Reading a nanobody interface with excinuclease ABC subunit C

The target is excinuclease ABC subunit C from Actinomycetes, a protein of nucleotide excision repair. The sequence used here may be one domain of it.

Target sequence: MAFVYILECSDGSLYTGSTDRDVEHRVWQHNHDDAWAANHTRRHRPVNLVWCASVPDAGRAFALEKQIQGWSRAKKLALIDGRLEDLPALSRSRSGQTP

The binder is a nanobody of 119 residues, with binding loops CDR1, CDR2 and CDR3.

Starting binder sequence: QVQLAETGGGLVQPGGARTLSCAASESILGIMAIGWYRQAPGKPRELVAEISIPGDENYGDSLKGRFTISRDNAANTVNLQMNNLAPEDTALYYCNALRLRGGEFDDYWGQGTQVTVSS

Computed backbone of the complex, before any changes:
Amino acid sequence: MAFVYILECSDGSLYTGSTDRDVEHRVWQHNHDDAWAANHTRRHRPVNLVWCASVPDAGRAFALEKQIQGWSRAKKLALIDGRLEDLPALSRSRSGQTP
Amino acid sequence: QVQLAETGGGLVQPGGARTLSCAASESILGIMAIGWYRQAPGKPRELVAEISIPGDENYGDSLKGRFTISRDNAANTVNLQMNNLAPEDTALYYCNALRLRGGEFDDYWGQGTQVTVSS
Repeated sequence: MAFVYILECSDGSLYTGSTDRDVEHRVWQHNHDDAWAANHTRRHRPVNLVWCASVPDAGRAFALEKQIQGWSRAKKLALIDGRLEDLPALSRSRSGQTP
Repeated sequence: QVQLAETGGGLVQPGGARTLSCAASESILGIMAIGWYRQAPGKPRELVAEISIPGDENYGDSLKGRFTISRDNAANTVNLQMNNLAPEDTALYYCNALRLRGGEFDDYWGQGTQVTVSS
């Protein structure tokens, strides 16, 4: 059992992570533990959990983290709001072979 | 409960091509990721390819760019085009769906379809 999650940082940015441990403790680390927090979350505290989901294993959770990290803000917000049906259309607005 | 049905397996000669198809029992627009894993005898199951709702594609490292995944949302199918097949591609190929529901991702697996590459 693992988790993939999204935090909202103090600057309004969205941070995607995964953990095989307690999500609440991981959020606490982002807010309070300089050794274990990510650089982005440490610089933009406080951070708040805005979405999470359990995943069957850590490998799948990490793969989902990497996928979602690459999404536009609009796609991440659709996920947070439970609007999965909007994701295909939001991808077309970012279509093309831009780097 | 998502039910997955694989088709397209069989015997193929080295260098040949094959297309696998996976049909889902419900709309794939509700499935976060759907794709293919394979398992050869005595080896661990490995990712072949998967495609997400937005259309992001992820491939296993061992495939050397020979395989292409595609999605047909209207037909509720995901297809795997396999080119330049070699004996090391012989395996049982499984369709897999990762569905998000109620804050949980759950795995659904097909029964598998055998692809055998022989001389």

The site on the target includes strand residues Val4 and Trp51 to Val55, loop residues Pro56, Asp57 and Trp71, and helical residues from Arg60 to Ser91. Numbering runs sequentially along each chain and follows no antibody scheme. All structures and binding outcomes here are computed predictions, not laboratory measurements. Each step makes substitutions in the working design, the best binder so far, and is judged against it.

Step 1. What does Met32Glu + Gly103Thr, in CDR1 and CDR3, do to the starting binder?

Result: Computed binding goes down, and the starting binder stays. Its Met32 lies against target Trp71, whereas glutamate only grazes target Leu84. Thr103 keeps the backbone hydrogen bond that glycine makes with target Ser54, and binder Glu50 gains a hydrogen bond to target Gln67. Trading a nonpolar contact for a charge is a plausible cost, though the substitutions are not tested separately.

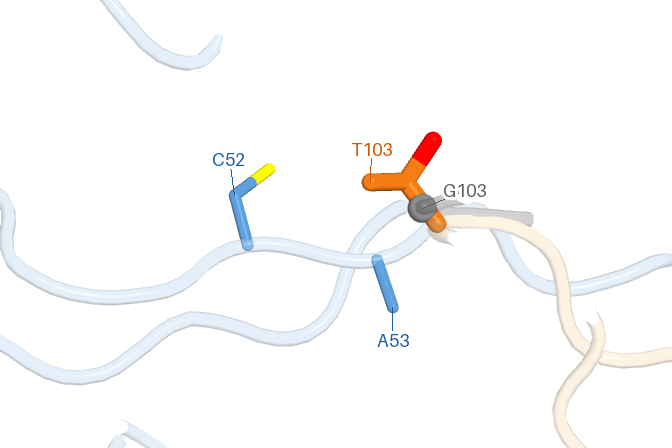
Gly103Thr beside target Cys52 and Ala53, with the old side chain gray, the new one orange and target residues blue. Here and below, any dashes link polar atoms that lie close in one sampled model; the discussion ignores those that don't recur across predictions.

Step 2. How does Pro54Asn + Leu100Phe, in CDR2 and CDR3, compare?

Result: This is a poorer predicted binder and is set aside. Asn54 retains proline's contact with target Trp71 and its backbone hydrogen bond to target Ser91, but loses target Lys75. Phe100 still meets target Leu84 and adds target Trp51 and Ala53. A wider reach evidently does not guarantee a gain, and the contacts leave the cause unclear.

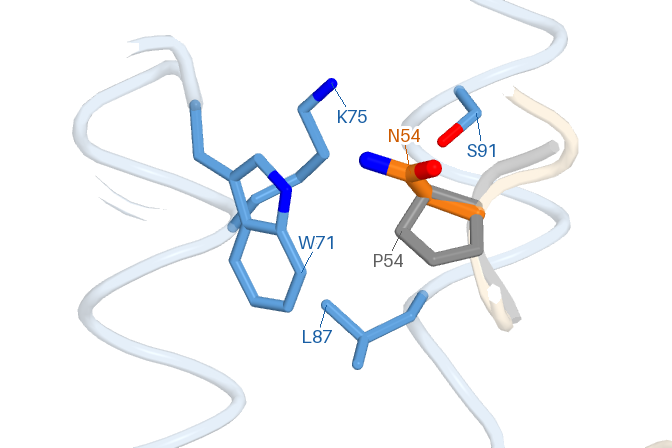
Pro54Asn with target Trp71, Lys75, Leu87 and Ser91.

Step 3. What follows from Pro54Ala + Gly103Leu?

Result: Predicted binding is stronger, and both substitutions enter the working design. Like asparagine, Ala54 keeps target Trp71 and Ser91 and lets go of Lys75, so that loss alone is unlikely to explain step 2. Leu103 preserves the backbone bond to target Ser54 and lays a side chain on target Trp51, where glycine had none to offer. This nonpolar contact may be the benefit, but the credit belongs to the pair.

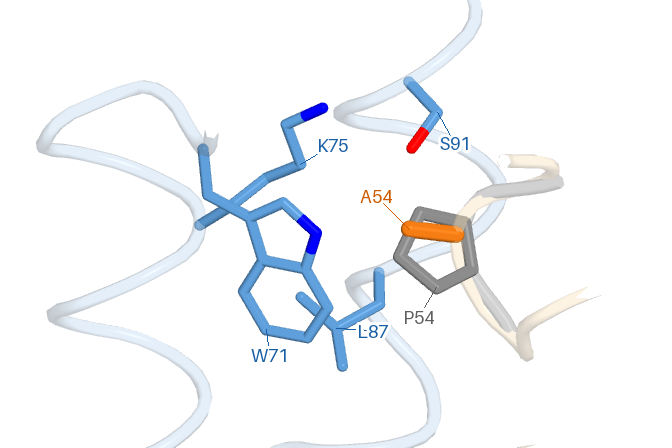
Pro54Ala with target Trp71, Lys75, Leu87 and Ser91.

Step 4. What is the effect of Met32Phe alone in CDR1?

Result: The modelled interaction gets stronger, so Phe32 is carried forward. Methionine rests on target Trp71, while the phenyl ring spans both Trp71 and target Leu64. A broad, rigid, nonpolar side chain probably fills this space more fully. In CDR3, the binder also recovers the Asn96 hydrogen bond to target Arg60 and the Phe105 contact with target Val4.

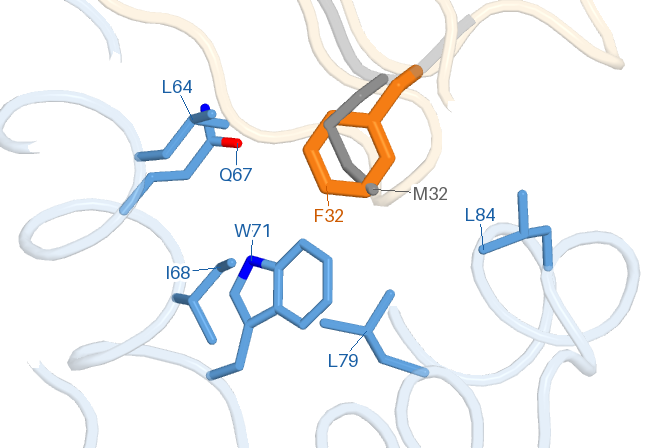
Met32Phe among target Leu64, Gln67, Ile68, Trp71, Leu79 and Leu84.

Step 5. How does the binder fare with Asn58Ser + Leu98Glu + Leu103Tyr + Phe105Leu, the first in CDR2 and the rest in CDR3?

Result: Computed binding goes down sharply, and none is kept. Glu98 forms a salt bridge with target Arg60 in place of leucine's packing against Arg60 and Leu64. Tyr103 loses target Trp51. Leu105 holds target Val55 and Leu64 but cannot match phenylalanine's reach to Val4, Trp51 and Ala53. Ser58, like asparagine, only brushes target Gln67. Both backbone bonds to target Ser54 survive, and binder Phe32 and Ala54 pick up target Leu79 and Lys75, respectively. The likely problem is thinner nonpolar packing along CDR3.

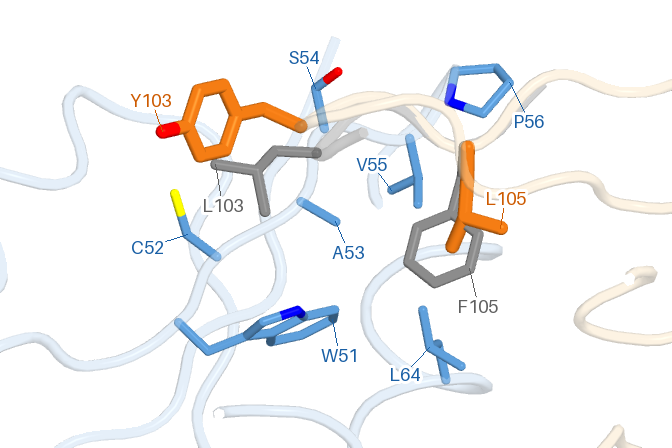
Phe105Leu and Leu103Tyr beside target Trp51 to Pro56 and Leu64.

Step 6. What happens with Ile31Leu in CDR1?

Result: Predicted binding is essentially unchanged, and Ile31 stays. Neither side chain makes a lasting contact with the target, which probably explains why these similar residues are interchangeable.

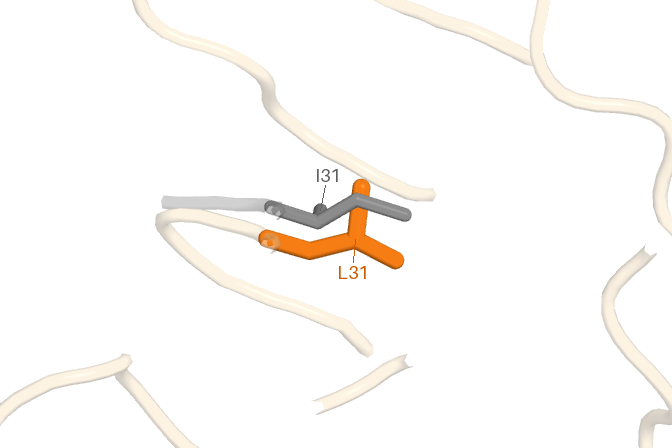
Ile31Leu, with no target residue near enough to be drawn.

Step 7. What does Asn58Leu + Asp107Phe, in CDR2 and CDR3, do?

Result: The predicted effect is negative, so the pair is dropped. Binder Asp107 sits near the like charge of target Asp57 but forms a salt bridge with target Arg60. Phenylalanine removes both interactions and leans on target Pro56 and Arg60. Binder Asn96 and Leu98 also lose their hold on Arg60, and Leu58 gives up a faint touch on target Gln67. The arrangement around Arg60 seems worth more than relief from the repulsion.

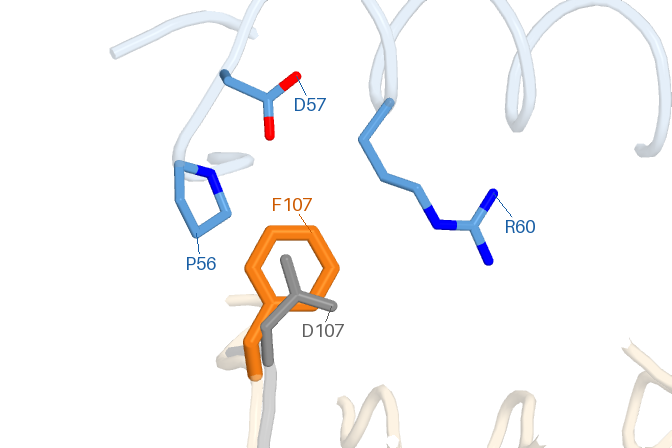
Asp107Phe with target Pro56, Asp57 and Arg60.

Step 8. How does Ser52Asn + Gly55Asn, both in CDR2, turn out?

Result: It gives a better predicted binder, which becomes the working design. Ser52 barely reaches target Gln67, while the longer Asn52 hydrogen bonds to it, as binder Glu50 now does too. Asn55 lightly touches target Pro88 and Ser91, where glycine had no stable contact. A glutamine amide can both donate and accept hydrogen bonds, so supplying polar partners is a reasonable explanation for the pair's gain.

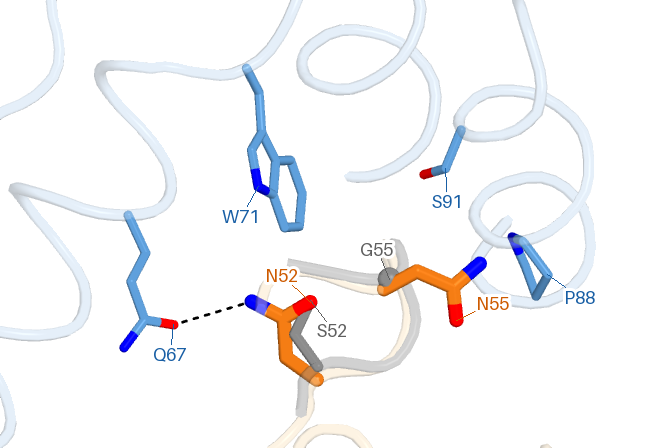
Gly55Asn and Ser52Asn with target Gln67, Trp71, Pro88 and Ser91.

Step 9. What comes of Ile53Val + Leu98Asp, in CDR2 and CDR3?

Result: Predicted binding is much weaker, and the working design stands. Binder Ile53 covers target Leu84, Leu87 and Pro88, but valine, one carbon smaller, keeps only Leu87. Asp98 trades leucine's packing for a salt bridge to target Arg60, and binder Asn96 loses its bond to that arginine. As in step 5, a new charge pair apparently fails to repay lost nonpolar contact.

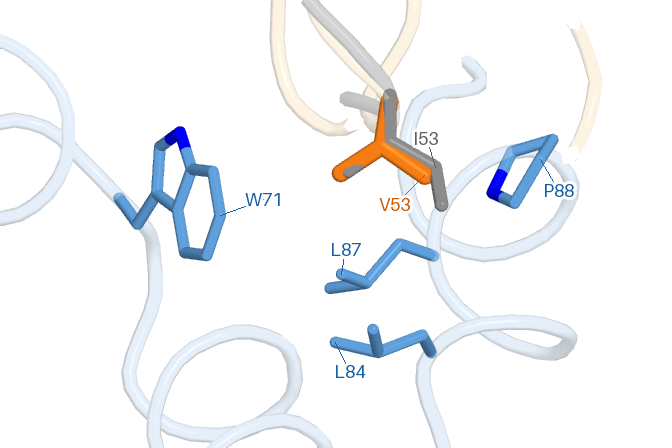
Ile53Val with target Trp71, Leu84, Leu87 and Pro88.

Step 10. What about Phe32Gln + Asn58Arg + Leu100Lys + Asp107Thr, spread over all three loops?

Result: The modelled interaction gets far weaker, and the set is discarded. No reliable bound arrangement emerges, so the new contacts cannot be described. The substitutions remove the side chains that met target Leu64, Trp71 and Leu84, along with a salt bridge to target Arg60. They also shift the binder toward positive charge. Any of this could contribute.

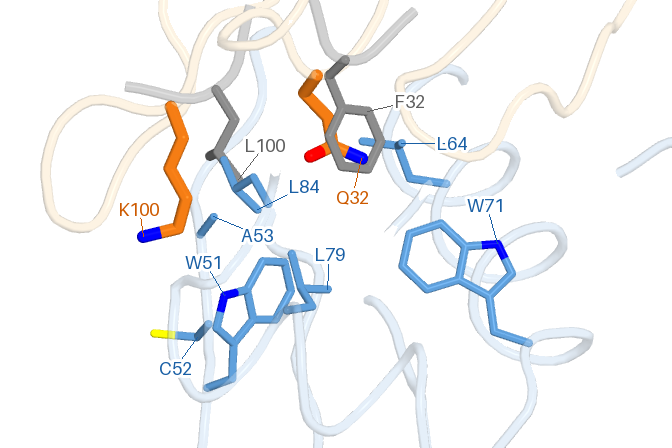
Leu100Lys and Phe32Gln with target Trp51, Ala53, Leu64, Trp71 and Leu84.

Step 11. How does Glu50Arg + Asn52Ala + Asp56Asn in CDR2, together with Glu104Arg in CDR3, compare?

Result: This is a much poorer predicted binder and is not adopted. Binder Glu50 has a salt bridge to target Arg60 and a hydrogen bond to target Gln67, whereas Arg50 merely skims target Ala63 and Gln67. Ala52 cannot hydrogen bond to Gln67 through its side chain. Binder Tyr37, a framework residue, loses its bond to Arg60, and binder Asn96 and Leu98 also disengage from it. Asn56 keeps aspartate's hydrogen bond to target Trp71, position 104 still only grazes target Ser54, and binder Asn55 settles against target Ser91. Disruption around Arg60 and Gln67 is the likeliest cause.

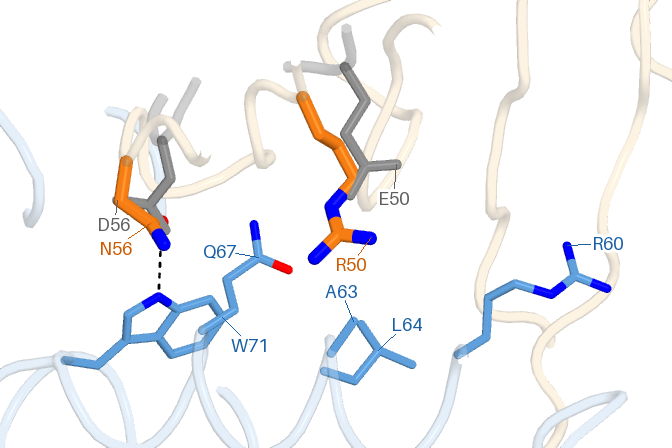
Asp56Asn and Glu50Arg with target Arg60, Ala63, Leu64, Gln67 and Trp71.

Step 12. What is the outcome of Gly30Asp + Asn58Thr + Arg99Thr + Asp106Asn, across the three loops?

Result: Computed binding goes up, and all four join the working design. Thr58 hydrogen bonds to target Gln67, which asparagine scarcely touched. Binder positions 30 and 99 make no steady contact before or after, and Asn106 adds only a light touch on target Pro56. The new hydrogen bond is the most visible explanation, although indirect effects of the other substitutions cannot be excluded.

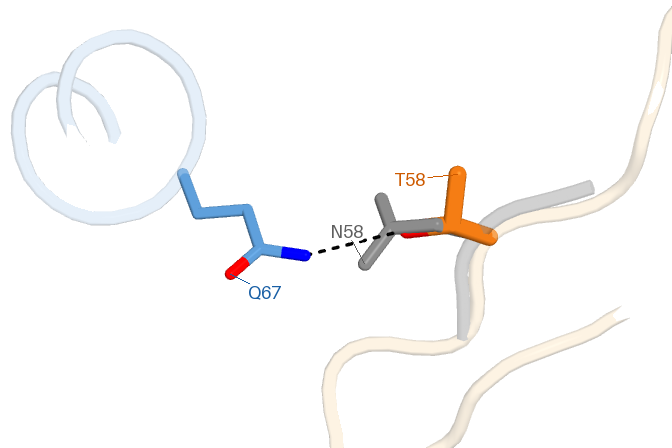
Asn58Thr with target Gln67.

Step 13. What does Leu98Arg do on its own in CDR3?

Result: Predicted binding is weaker, so Leu98 remains. Arginine still lies against target Leu64 but brings a positive charge close to target Arg60. Binder Glu50 loses its salt bridge and Asn96 its hydrogen bond to that residue, although binder Asp107 gains packing against it. Repulsion probably unsettles the group around Arg60.

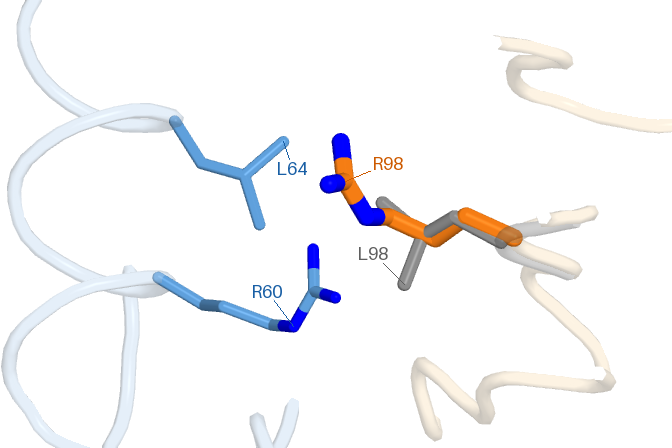
Leu98Arg with target Arg60 and Leu64.

Step 14. And what of Leu98Pro at the same position?

Result: The predicted effect is negative, and leucine is again retained. Proline touches target Arg60 but misses Leu64, and binder Phe105 loses packing on target Trp51 and Ser54. Its short ring and constrained backbone may alter the loop. Of the residues tried at 98, only leucine packs against both Arg60 and Leu64, which may be why it is favored.

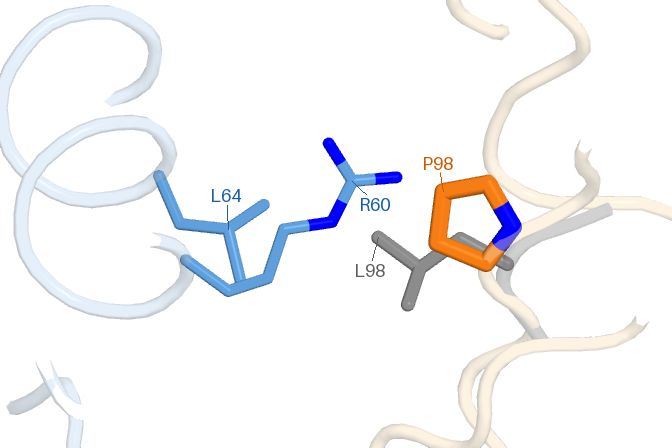
Leu98Pro with target Arg60 and Leu64.

Step 15. How does Thr58Ser in CDR2 fare?

Result: Computed binding holds about level, and Thr58 stays. Serine makes the same hydrogen bond to target Gln67, suggesting that threonine's methyl group adds little. Ser58 lacked this bond in step 5, so it seems to depend on the rest of the binder too.

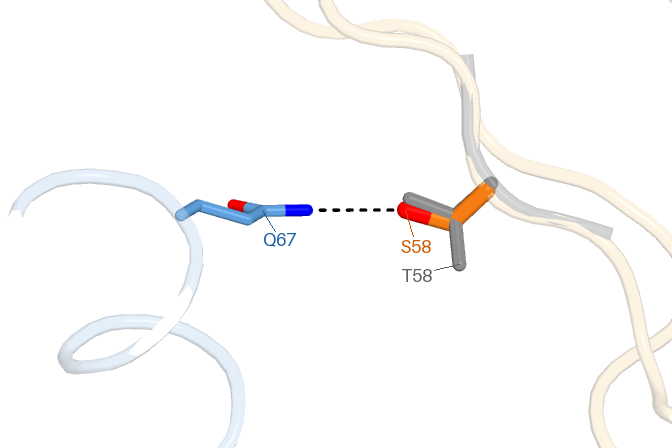
Thr58Ser with target Gln67.

Step 16. What follows from Phe32Ile + Ile53Leu + Ala54Tyr + Leu103Phe, across the three loops?

Result: The modelled interaction gets much weaker, and the working design is unchanged. Ile32 loses phenylalanine's contacts with target Leu64 and Trp71. Leu53 keeps target Leu87 but not Leu84 or Pro88. Tyr54 spreads over target Trp71, Lys75, Leu87 and Ser91, yet lacks alanine's backbone bond to Ser91. Phe103 retains target Trp51 and the Ser54 bond but loses target Ala53. Binder Asn52 and Asp56 also lose their hydrogen bonds, and Phe105 leaves target Val4. All the new side chains are largely hydrophobic, so shape appears to matter as well.

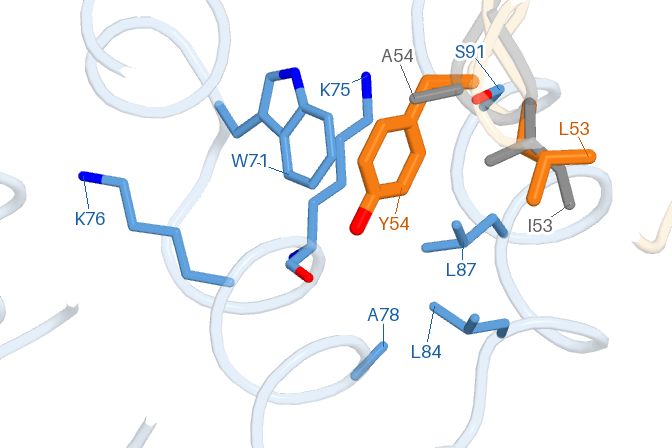
Ala54Tyr and Ile53Leu with target Trp71, Lys75, Leu84, Leu87 and Ser91.

The best design overall is the one from step 12. It is a far better predicted binder than the start, with a confidently modelled interface, and carries Gly30Asp + Met32Phe + Ser52Asn + Pro54Ala + Gly55Asn + Asn58Thr + Arg99Thr + Gly103Leu + Asp106Asn.

Final binder sequence: QVQLAETGGGLVQPGGARTLSCAASESILDIFAIGWYRQAPGKPRELVAEINIANDETYGDSLKGRFTISRDNAANTVNLQMNNLAPEDTALYYCNALTLRGLEFNDYWGQGTQVTVSS

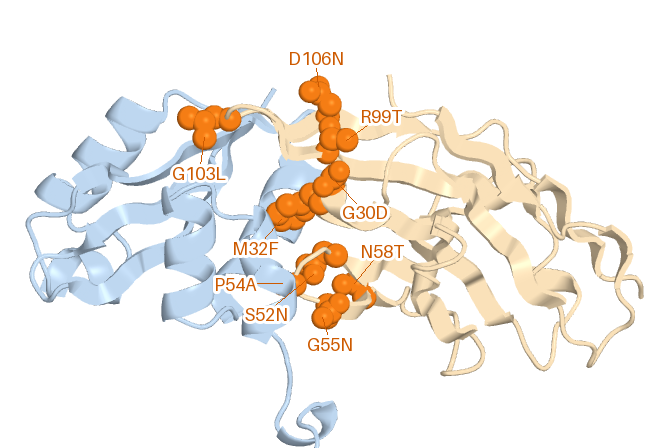
The final complex, with the target pale blue, the binder pale orange and side chains that differ from the start as orange spheres.

For this target, the predictions favor closely fitted nonpolar side chains. Binder Phe32 bridges target Leu64 and Trp71, and binder Leu98 lies on target Arg60 and Leu64, the two preferences supported by single substitutions. Binder Ile53 and Leu100 cover the patch around target Leu84. Binder Leu103 and Phe105 rest on the strand around target Trp51 and Ala53 while their backbones bond to target Ser54.

They also favor polar partners in specific places. Target Arg60 takes acids at binder positions 50 and 107 and hydrogen bonds from Tyr37 and Asn96. Target Gln67 takes binder Glu50, Asn52 and a small hydroxyl residue at 58. Binder Asp56 bonds to target Trp71, and a small Ala54 fits with a backbone bond to target Ser91. On the evidence of these predictions, much of it from combined substitutions, avoid positive charge beside target Arg60, charged residues or proline at binder position 98, and smaller, differently branched or polar replacements at binder positions 32, 53 and 105.